A nanobody against a Methylobacterium translational repressor

A tyrosine near the start of the target's chain set this site apart: it offered its backbone for strand-like pairing and sat beside a hydrophobic patch formed by neighbouring helices. The target was the cytotoxic translational repressor of a toxin-antitoxin stability system from an unclassified Methylobacterium, possibly just one domain of it. The binder was a nanobody of 125 residues. All structures and binding outcomes described here were predicted by computation, not measured.

Target sequence: MMQVAYSKDAVRALTRMPANVARLIRTKIDEYAGHPGSQANNVKALKGQHGVYRLRVGDWRILFTQDGHILAIIKIAPRGSAYD

Starting nanobody: EVQLVESGGGVVQPGGSLRLSCAASGFTISRYAMYWYRQAAGIERELIAYIMPNGDTYYVDSVKGRFTISRDNSENTMYLQMNSLRAEDTGLYYCARYVISPSGLPGFLQLSLHWGQGTLVTVSS

Modelled complex:
């Protein structure tokens, strides 16, 4: 079972945004970790970067990787970032 | 305990080659995503390449075509073959893997990178 873990940058982003937005983002990440297919329309693989994905939640983009052990949340950035 | 030991660094002229090694202990290297980072003086470490458990690889544009990751799973070791070296490749090279460390925020597990001491690569004429 994958464990969800957050980088320092991702935690910093979550603490700087409104609490309700951060809670929504965390909820969507947990939903993905439990049922990846439930978020299929919101997930893209990054071009040319095997195993690296972007999850869309409202105006936010969540960069993550997964290796079967850790769902690693690397960065949380606003819409219009390089991860659209 | 997770341990990573980098080796193989040295001084080479521009256009030269080096092969770096990352010997792993405390875990099976082929089961985890493994990363190479480098750090030039006065700059933060930057990701340069990685290999996923299934063998898929990625390279940043500045090294693509010149650097190649490989693994020897029987030796529990990852390699970085560096060809056509340039002065800009000078720096301290680290291999790394993600680990989970205790987090200060309730309900969060903190992601961090575990890496070794690094191996120095100097490209100069």

Residues are numbered sequentially along each chain, not by an antibody scheme. In the starting model, the binder's CDR3 ran along the strand carrying that tyrosine, target Y6, with binder L109 and L111 hydrogen-bonded to it backbone to backbone. CDR1 met the target loop around H69, while CDR2 lay against target residues G48 to G51 and D67. A script chose the swaps, and each step was made on the running best and compared with it.

Step 1 combined F108D + L111I in CDR3 and gave a far poorer predicted binder than the start. Binder F108 had rested against target Y6, L14 and R26, and binder L111 against target A5, Y6 and A72. The variant could not be placed reliably on the target, so its contacts were unknown. Both swaps altered side chains next to the central tyrosine, and this step alone could not divide the blame. Neither was kept.

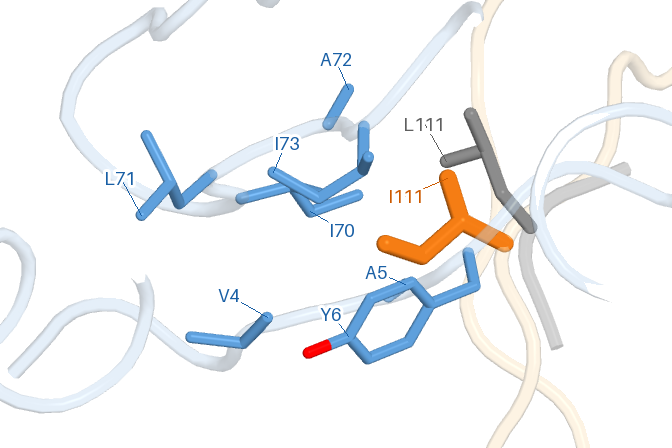
L111I laid onto the earlier design's pose near target A5, Y6 and A72, with the old side chain gray, the new one orange and target residues blue. Each close-up shows one of several predicted models, with close polar atoms joined by dashes; only those that persist from model to model count as bonds in the text.

In step 2, Y50N in CDR2, computed binding went up. The binder's tyrosine had formed a hydrogen bond to the backbone of target H50, whereas the shorter asparagine only grazed that residue. Meanwhile binder Y58 gained a contact with the same histidine. A smaller polar side chain may have let this target loop settle against Y58, repaying the lost hydrogen bond. The Y50N design became the running best.

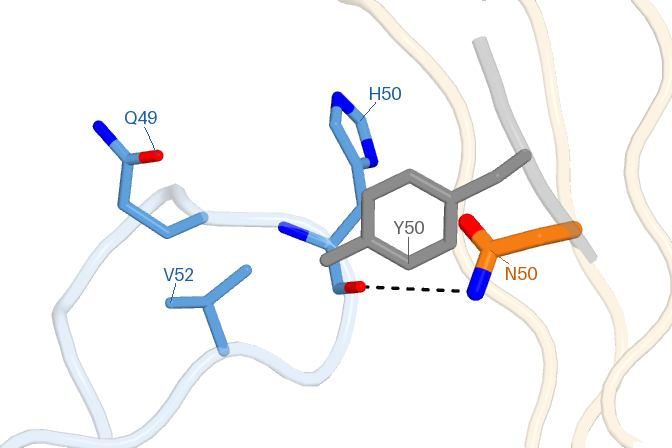
Y50N beside target Q49, H50 and V52.

Step 3 tried Y32S in CDR1, and computed binding fell sharply. Binder Y32 had leaned on target H69, and with serine there the model found no dependable binding position. An aromatic ring gives a histidine a broad surface to lie against, which serine was probably too small to replace. The running best kept its tyrosine.

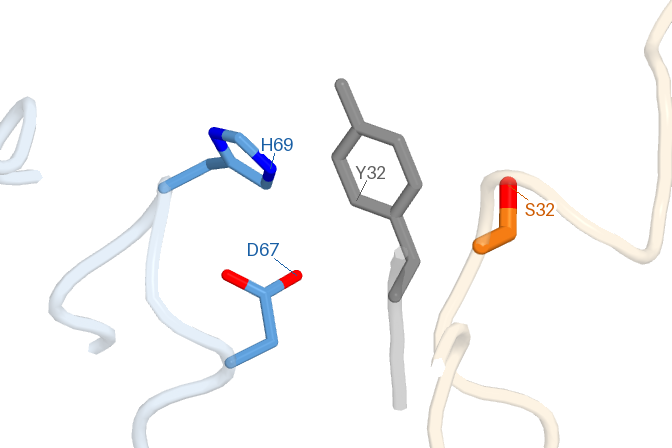
Y32S beside target D67 and H69.

Step 4 made F108D alone, producing a much poorer predicted binder. In the running best, binder F108 sat among target Y6, V11, L14 and R26, where the strand met the helices. The aspartate variant had no trustworthy placement. Although an acid might in principle pair with the arginine, most of this patch was nonpolar, and burying a charge in place of a ring was probably costly. The swap was dropped, having proved sufficient for a large loss without L111I.

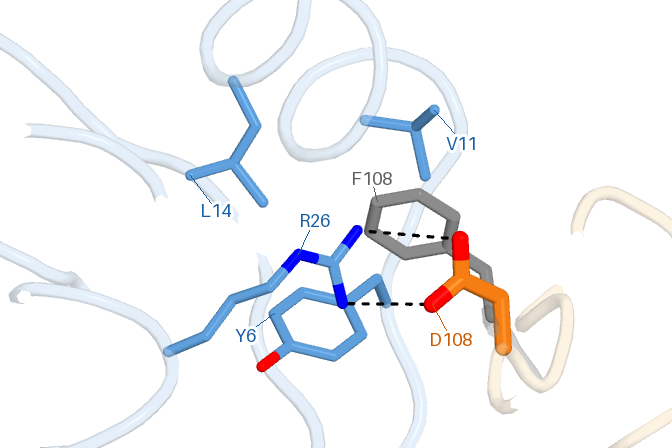
F108D among target Y6, V11, L14 and R26.

With R31K in CDR1, step 5 left computed binding about level. Binder R31 had hydrogen-bonded to target H69 and lain against it, while the lysine only brushed target D67 and H69. Since those closer contacts could be given up at little cost, the arginine's particular geometry seemed to matter little. Both side chains are positive, so the role of charge went untested. The running best retained R31.

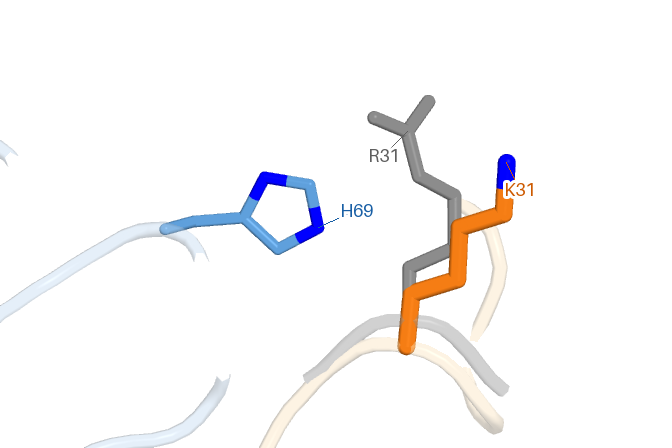
R31K beside target H69.

Step 6 introduced Y32E, and the result was a far poorer predicted binder. The binder ring that had covered target H69 was gone, and no reliable complex emerged. Glutamate reaches further than serine but also lacks a flat aromatic face, and it may have been repelled by nearby target D67. Loss of the ring was the simplest reading of both swaps at this position. Y32 stayed.

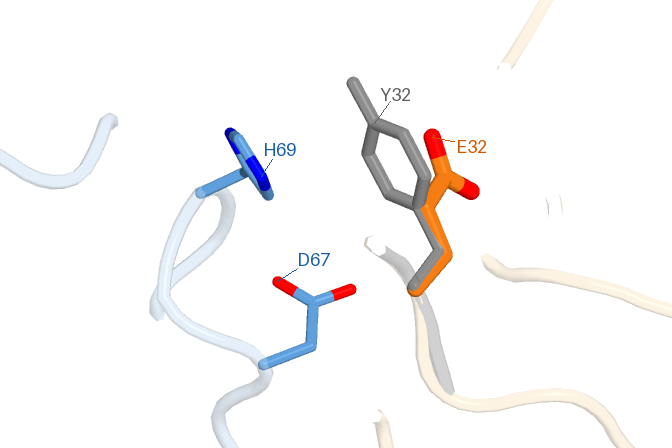
Y32E laid onto the earlier design's pose, beside target D67 and H69.

Computed binding dropped steeply in step 7, with F108E. The phenylalanine's contacts with target Y6, V11, L14 and R26 gave way to a model too uncertain to interpret. Lengthening the acid by one carbon brought no rescue, which suggested that the patch needed nonpolar bulk more than a charged partner for its arginine. The swap was discarded.

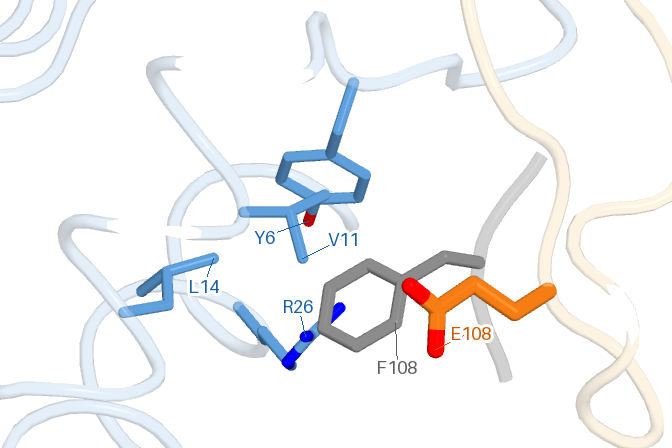
F108E among target Y6, V11, L14 and R26.

Step 8 paired I100L + G107Y in CDR3 and yielded a much poorer predicted binder. Binder I100 had fitted against target strand residues Q3, A5 and I70, and the backbone of binder G107 had hydrogen-bonded to target R26. The variant's position on the target was unresolved. Leucine branches differently from isoleucine, and tyrosine cannot easily adopt every backbone shape open to glycine, so either swap could have upset the loop. They were never separated, and neither was carried forward.

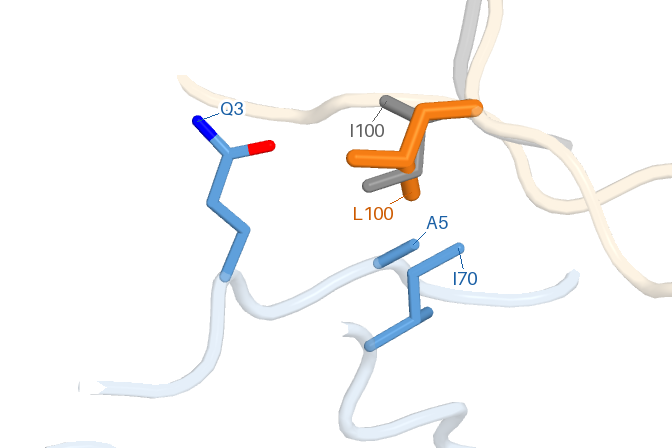
I100L against target Q3, A5 and I70.

Step 9, L105F + F108W, sent computed binding far down. Binder L105 had made only glancing contact with target V11, while binder F108 occupied the adjoining patch around target Y6 and L14. No credible arrangement was found for the variant. Both swaps kept hydrophobic character while adding volume, so crowding was a plausible cause, though it could not be pinned on either one. The running best was unchanged.

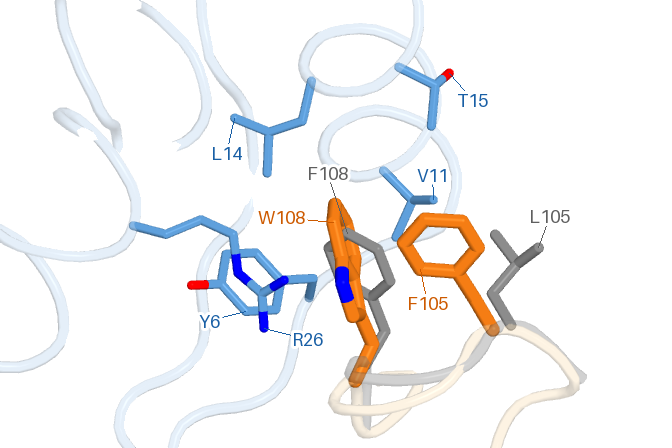
L105F + F108W near target Y6, V11, L14, T15 and R26.

In step 10, N50F made the nanobody a far poorer predicted binder. Binder N50 had been only lightly in touch with target H50, yet the phenylalanine variant could not be positioned with confidence. Size alone was no explanation, because the starting design had accommodated tyrosine here. Tyrosine and asparagine both carry a polar group, so a ring with no means of hydrogen bonding may have been ill suited to this spot beside the target loop. N50 was retained.

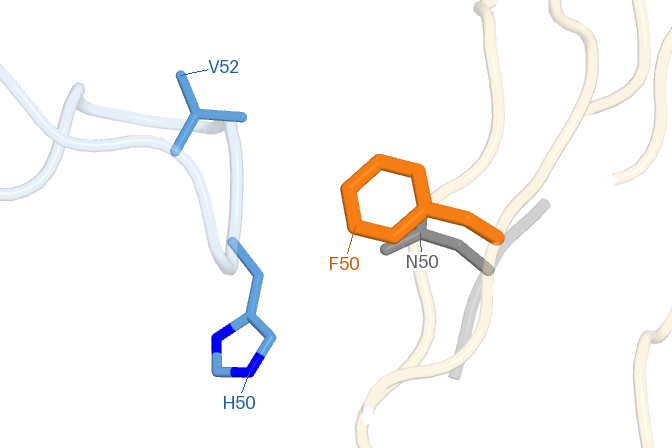
N50F beside target H50 and V52.

Step 11 tested L111I by itself, and computed binding went down a long way. Binder L111 had contacted target A5, Y6, S7 and A72 while pairing with the backbone of Y6. The isoleucine variant gave no settled complex. The two side chains have the same size and similar hydrophobicity, but isoleucine branches closer to the backbone, which may have spoiled a snug fit beside the paired strand. The leucine stayed, and each swap from step 1 had now proved damaging on its own.

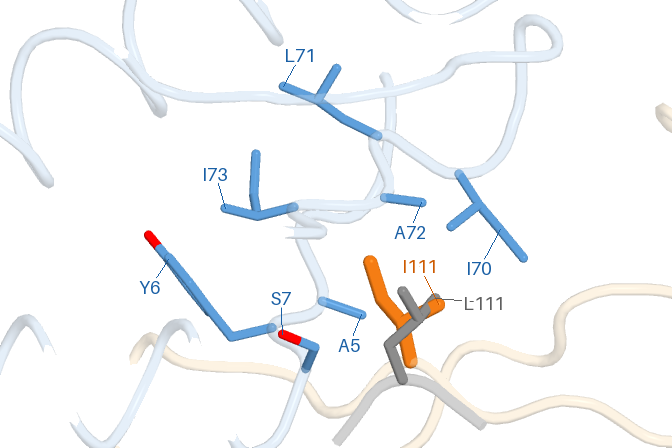
L111I laid onto the earlier design's pose, near target A5, Y6, S7 and A72.

Step 12 brought Y59N in CDR2, with essentially no change in computed binding. Neither tyrosine nor asparagine at this binder position held a lasting contact with the target. Unlike its neighbour Y58, the residue appeared to lie outside the working interface. The swap was not adopted.

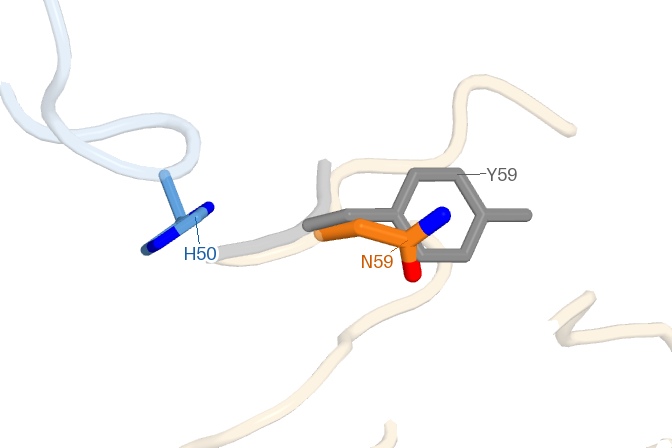
Y59N, shown with target H50.

Y32S + Y98Q, in step 13, gave a much poorer predicted binder. Binder Y32 had lain against target H69, and binder Y98, in CDR3, against target T65. With both rings removed, the binding position became uncertain. Y32S had already caused a large loss alone, so the step said little about whether glutamine could serve at position 98. Both tyrosines remained in the running best.

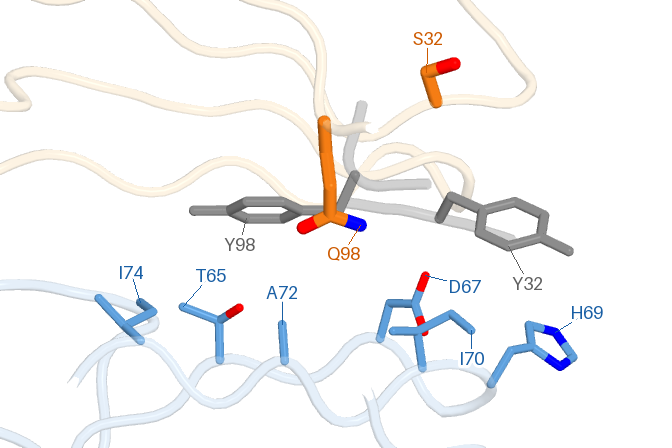
Y32S + Y98Q near target T65, D67, H69 and I74.

Step 14 joined Y32S + N50Y, and computed binding fell heavily. It removed the binder's ring from target H69 and restored the starting tyrosine where asparagine had skimmed target H50. The model was too unsure to show whether the original hydrogen bond returned. Restoring that tyrosine evidently did not make up for serine at position 32, and the pair was set aside.

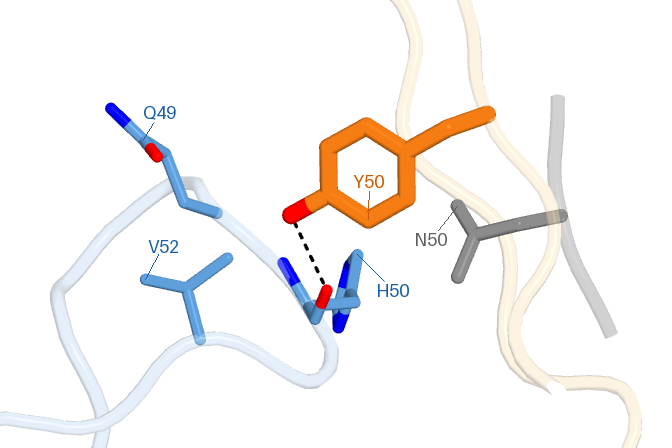
N50Y beside target Q49, H50 and V52.

After Y59R in step 15, the design was neither a better nor a poorer predicted binder. The arginine, like the tyrosine it replaced, formed no persistent contact with the target. Aromatic, small polar and positively charged side chains had now performed alike at binder position 59, consistent with its having little part in recognition. Y59 was left in place.

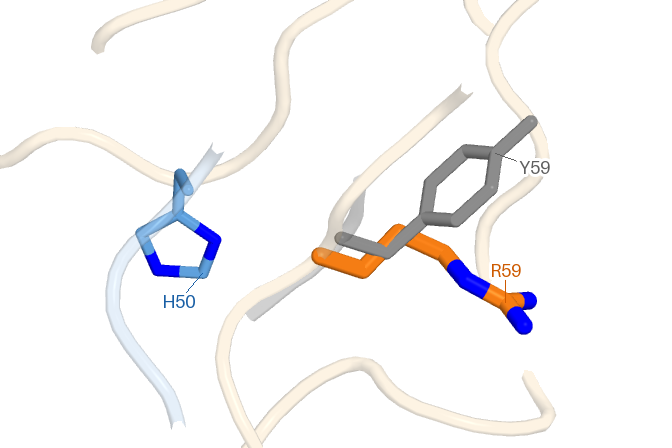
Y59R, shown with target H50.

Step 16 combined A33N + Q110Y and produced a better predicted binder. In CDR1, binder A33 had scarcely reached target D67. The asparagine hydrogen-bonded to target T65 and to the backbone of target Q66, and it lay against D67, to which its own backbone also formed a hydrogen bond. In CDR3, binder Q110 had only skirted target A5, Y6 and K8, whereas the tyrosine settled onto the target helix at K8 and V11.

Each swap made chemical sense. A short amide can donate and accept hydrogen bonds along a polar stretch, and an aromatic ring can cover a valine and the hydrocarbon stem of a lysine. Neither was tried alone, so the gain belonged to the pair. Both joined Y50N in the new running best.

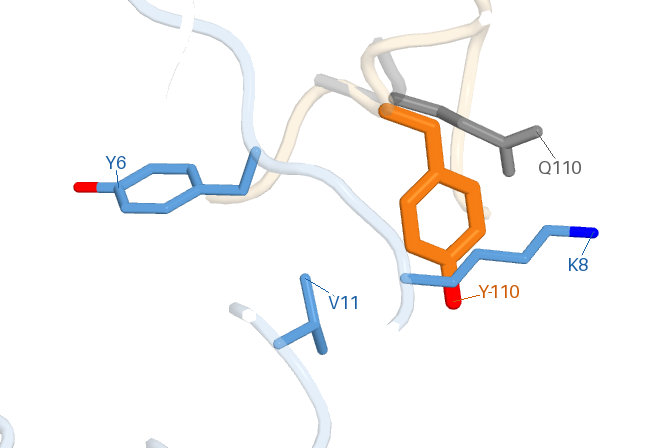
Q110Y beside target Y6, K8 and V11.

Step 17 applied F108D to this new background, and computed binding went far down. Binder F108 had still been nestled among target Y6, V11, L14 and R26, and the aspartate again left the complex without a reliable arrangement. The contacts added by binder N33 and Y110 apparently could not offset a charge in place of that ring. F108 was kept.

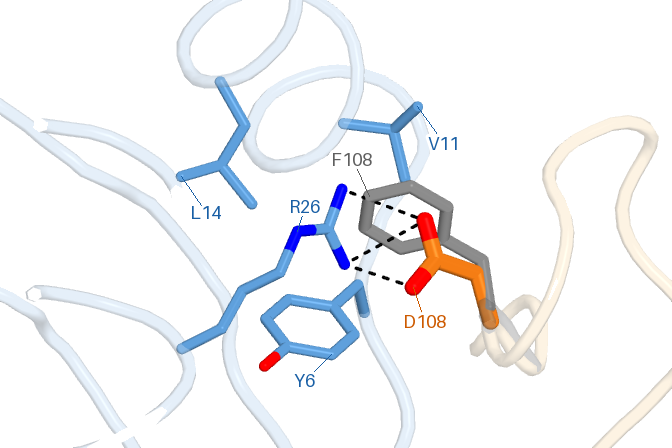
F108D with target Y6, V11, L14 and R26 around it.

In step 18, T57Y in CDR2, computed binding held roughly steady. Binder T57 had made marginal contact with target H50, and the tyrosine made no consistent contact at all. The larger side chain probably found nothing within reach, and the running best kept its threonine.

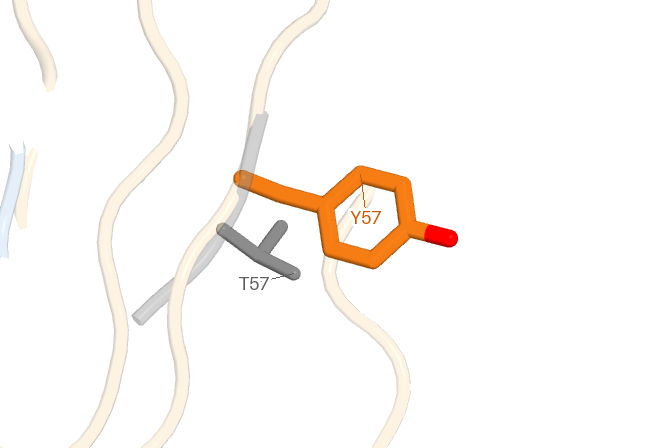
T57Y, with no target residue close enough to be drawn.

The best design overall was the one from step 16, carrying A33N + Y50N + Q110Y. It was a far better predicted binder than the start, although its interface was modelled with only moderate confidence.

Final nanobody: EVQLVESGGGVVQPGGSLRLSCAASGFTISRYNMYWYRQAAGIERELIANIMPNGDTYYVDSVKGRFTISRDNSENTMYLQMNSLRAEDTGLYYCARYVISPSGLPGFLYLSLHWGQGTLVTVSS

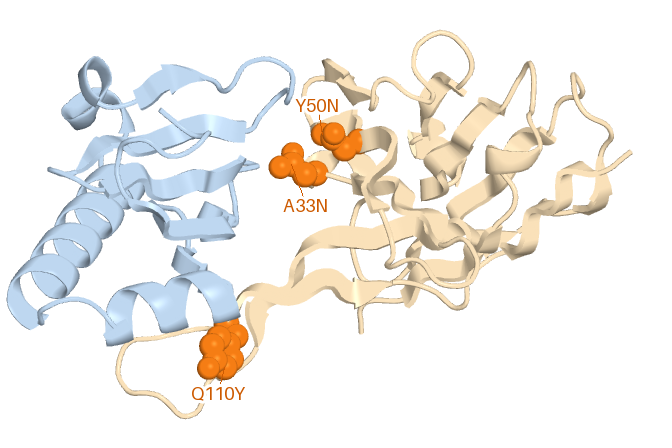
The whole final complex, with the target pale blue, the binder pale orange and the side chains changed by A33N + Y50N + Q110Y as orange spheres.

The predictions favored a binder whose CDR3 paired with the backbone of target Y6 through L109 and L111 and surrounded it with closely fitted nonpolar side chains. The clearest needs on the binder were phenylalanine at 108 for the patch of target Y6, V11, L14 and R26, leucine at 111 beside target A5 and A72, and the tyrosine ring at 32 against target H69. A small polar asparagine did best at binder position 50. Binder N33 and Y110 were favored as a pair, the first hydrogen-bonding along target T65 to D67 and the second covering target K8 and V11.

The predictions went against acids at binder position 108, serine or glutamate at 32, phenylalanine at 50 and even isoleucine at 111. They also disfavored I100L + G107Y and L105F + F108W, without showing which member of each pair was responsible. Lysine at binder position 31 and the swaps tried at 57 and 59 made little difference to computed binding, leaving those as the positions with the most apparent freedom.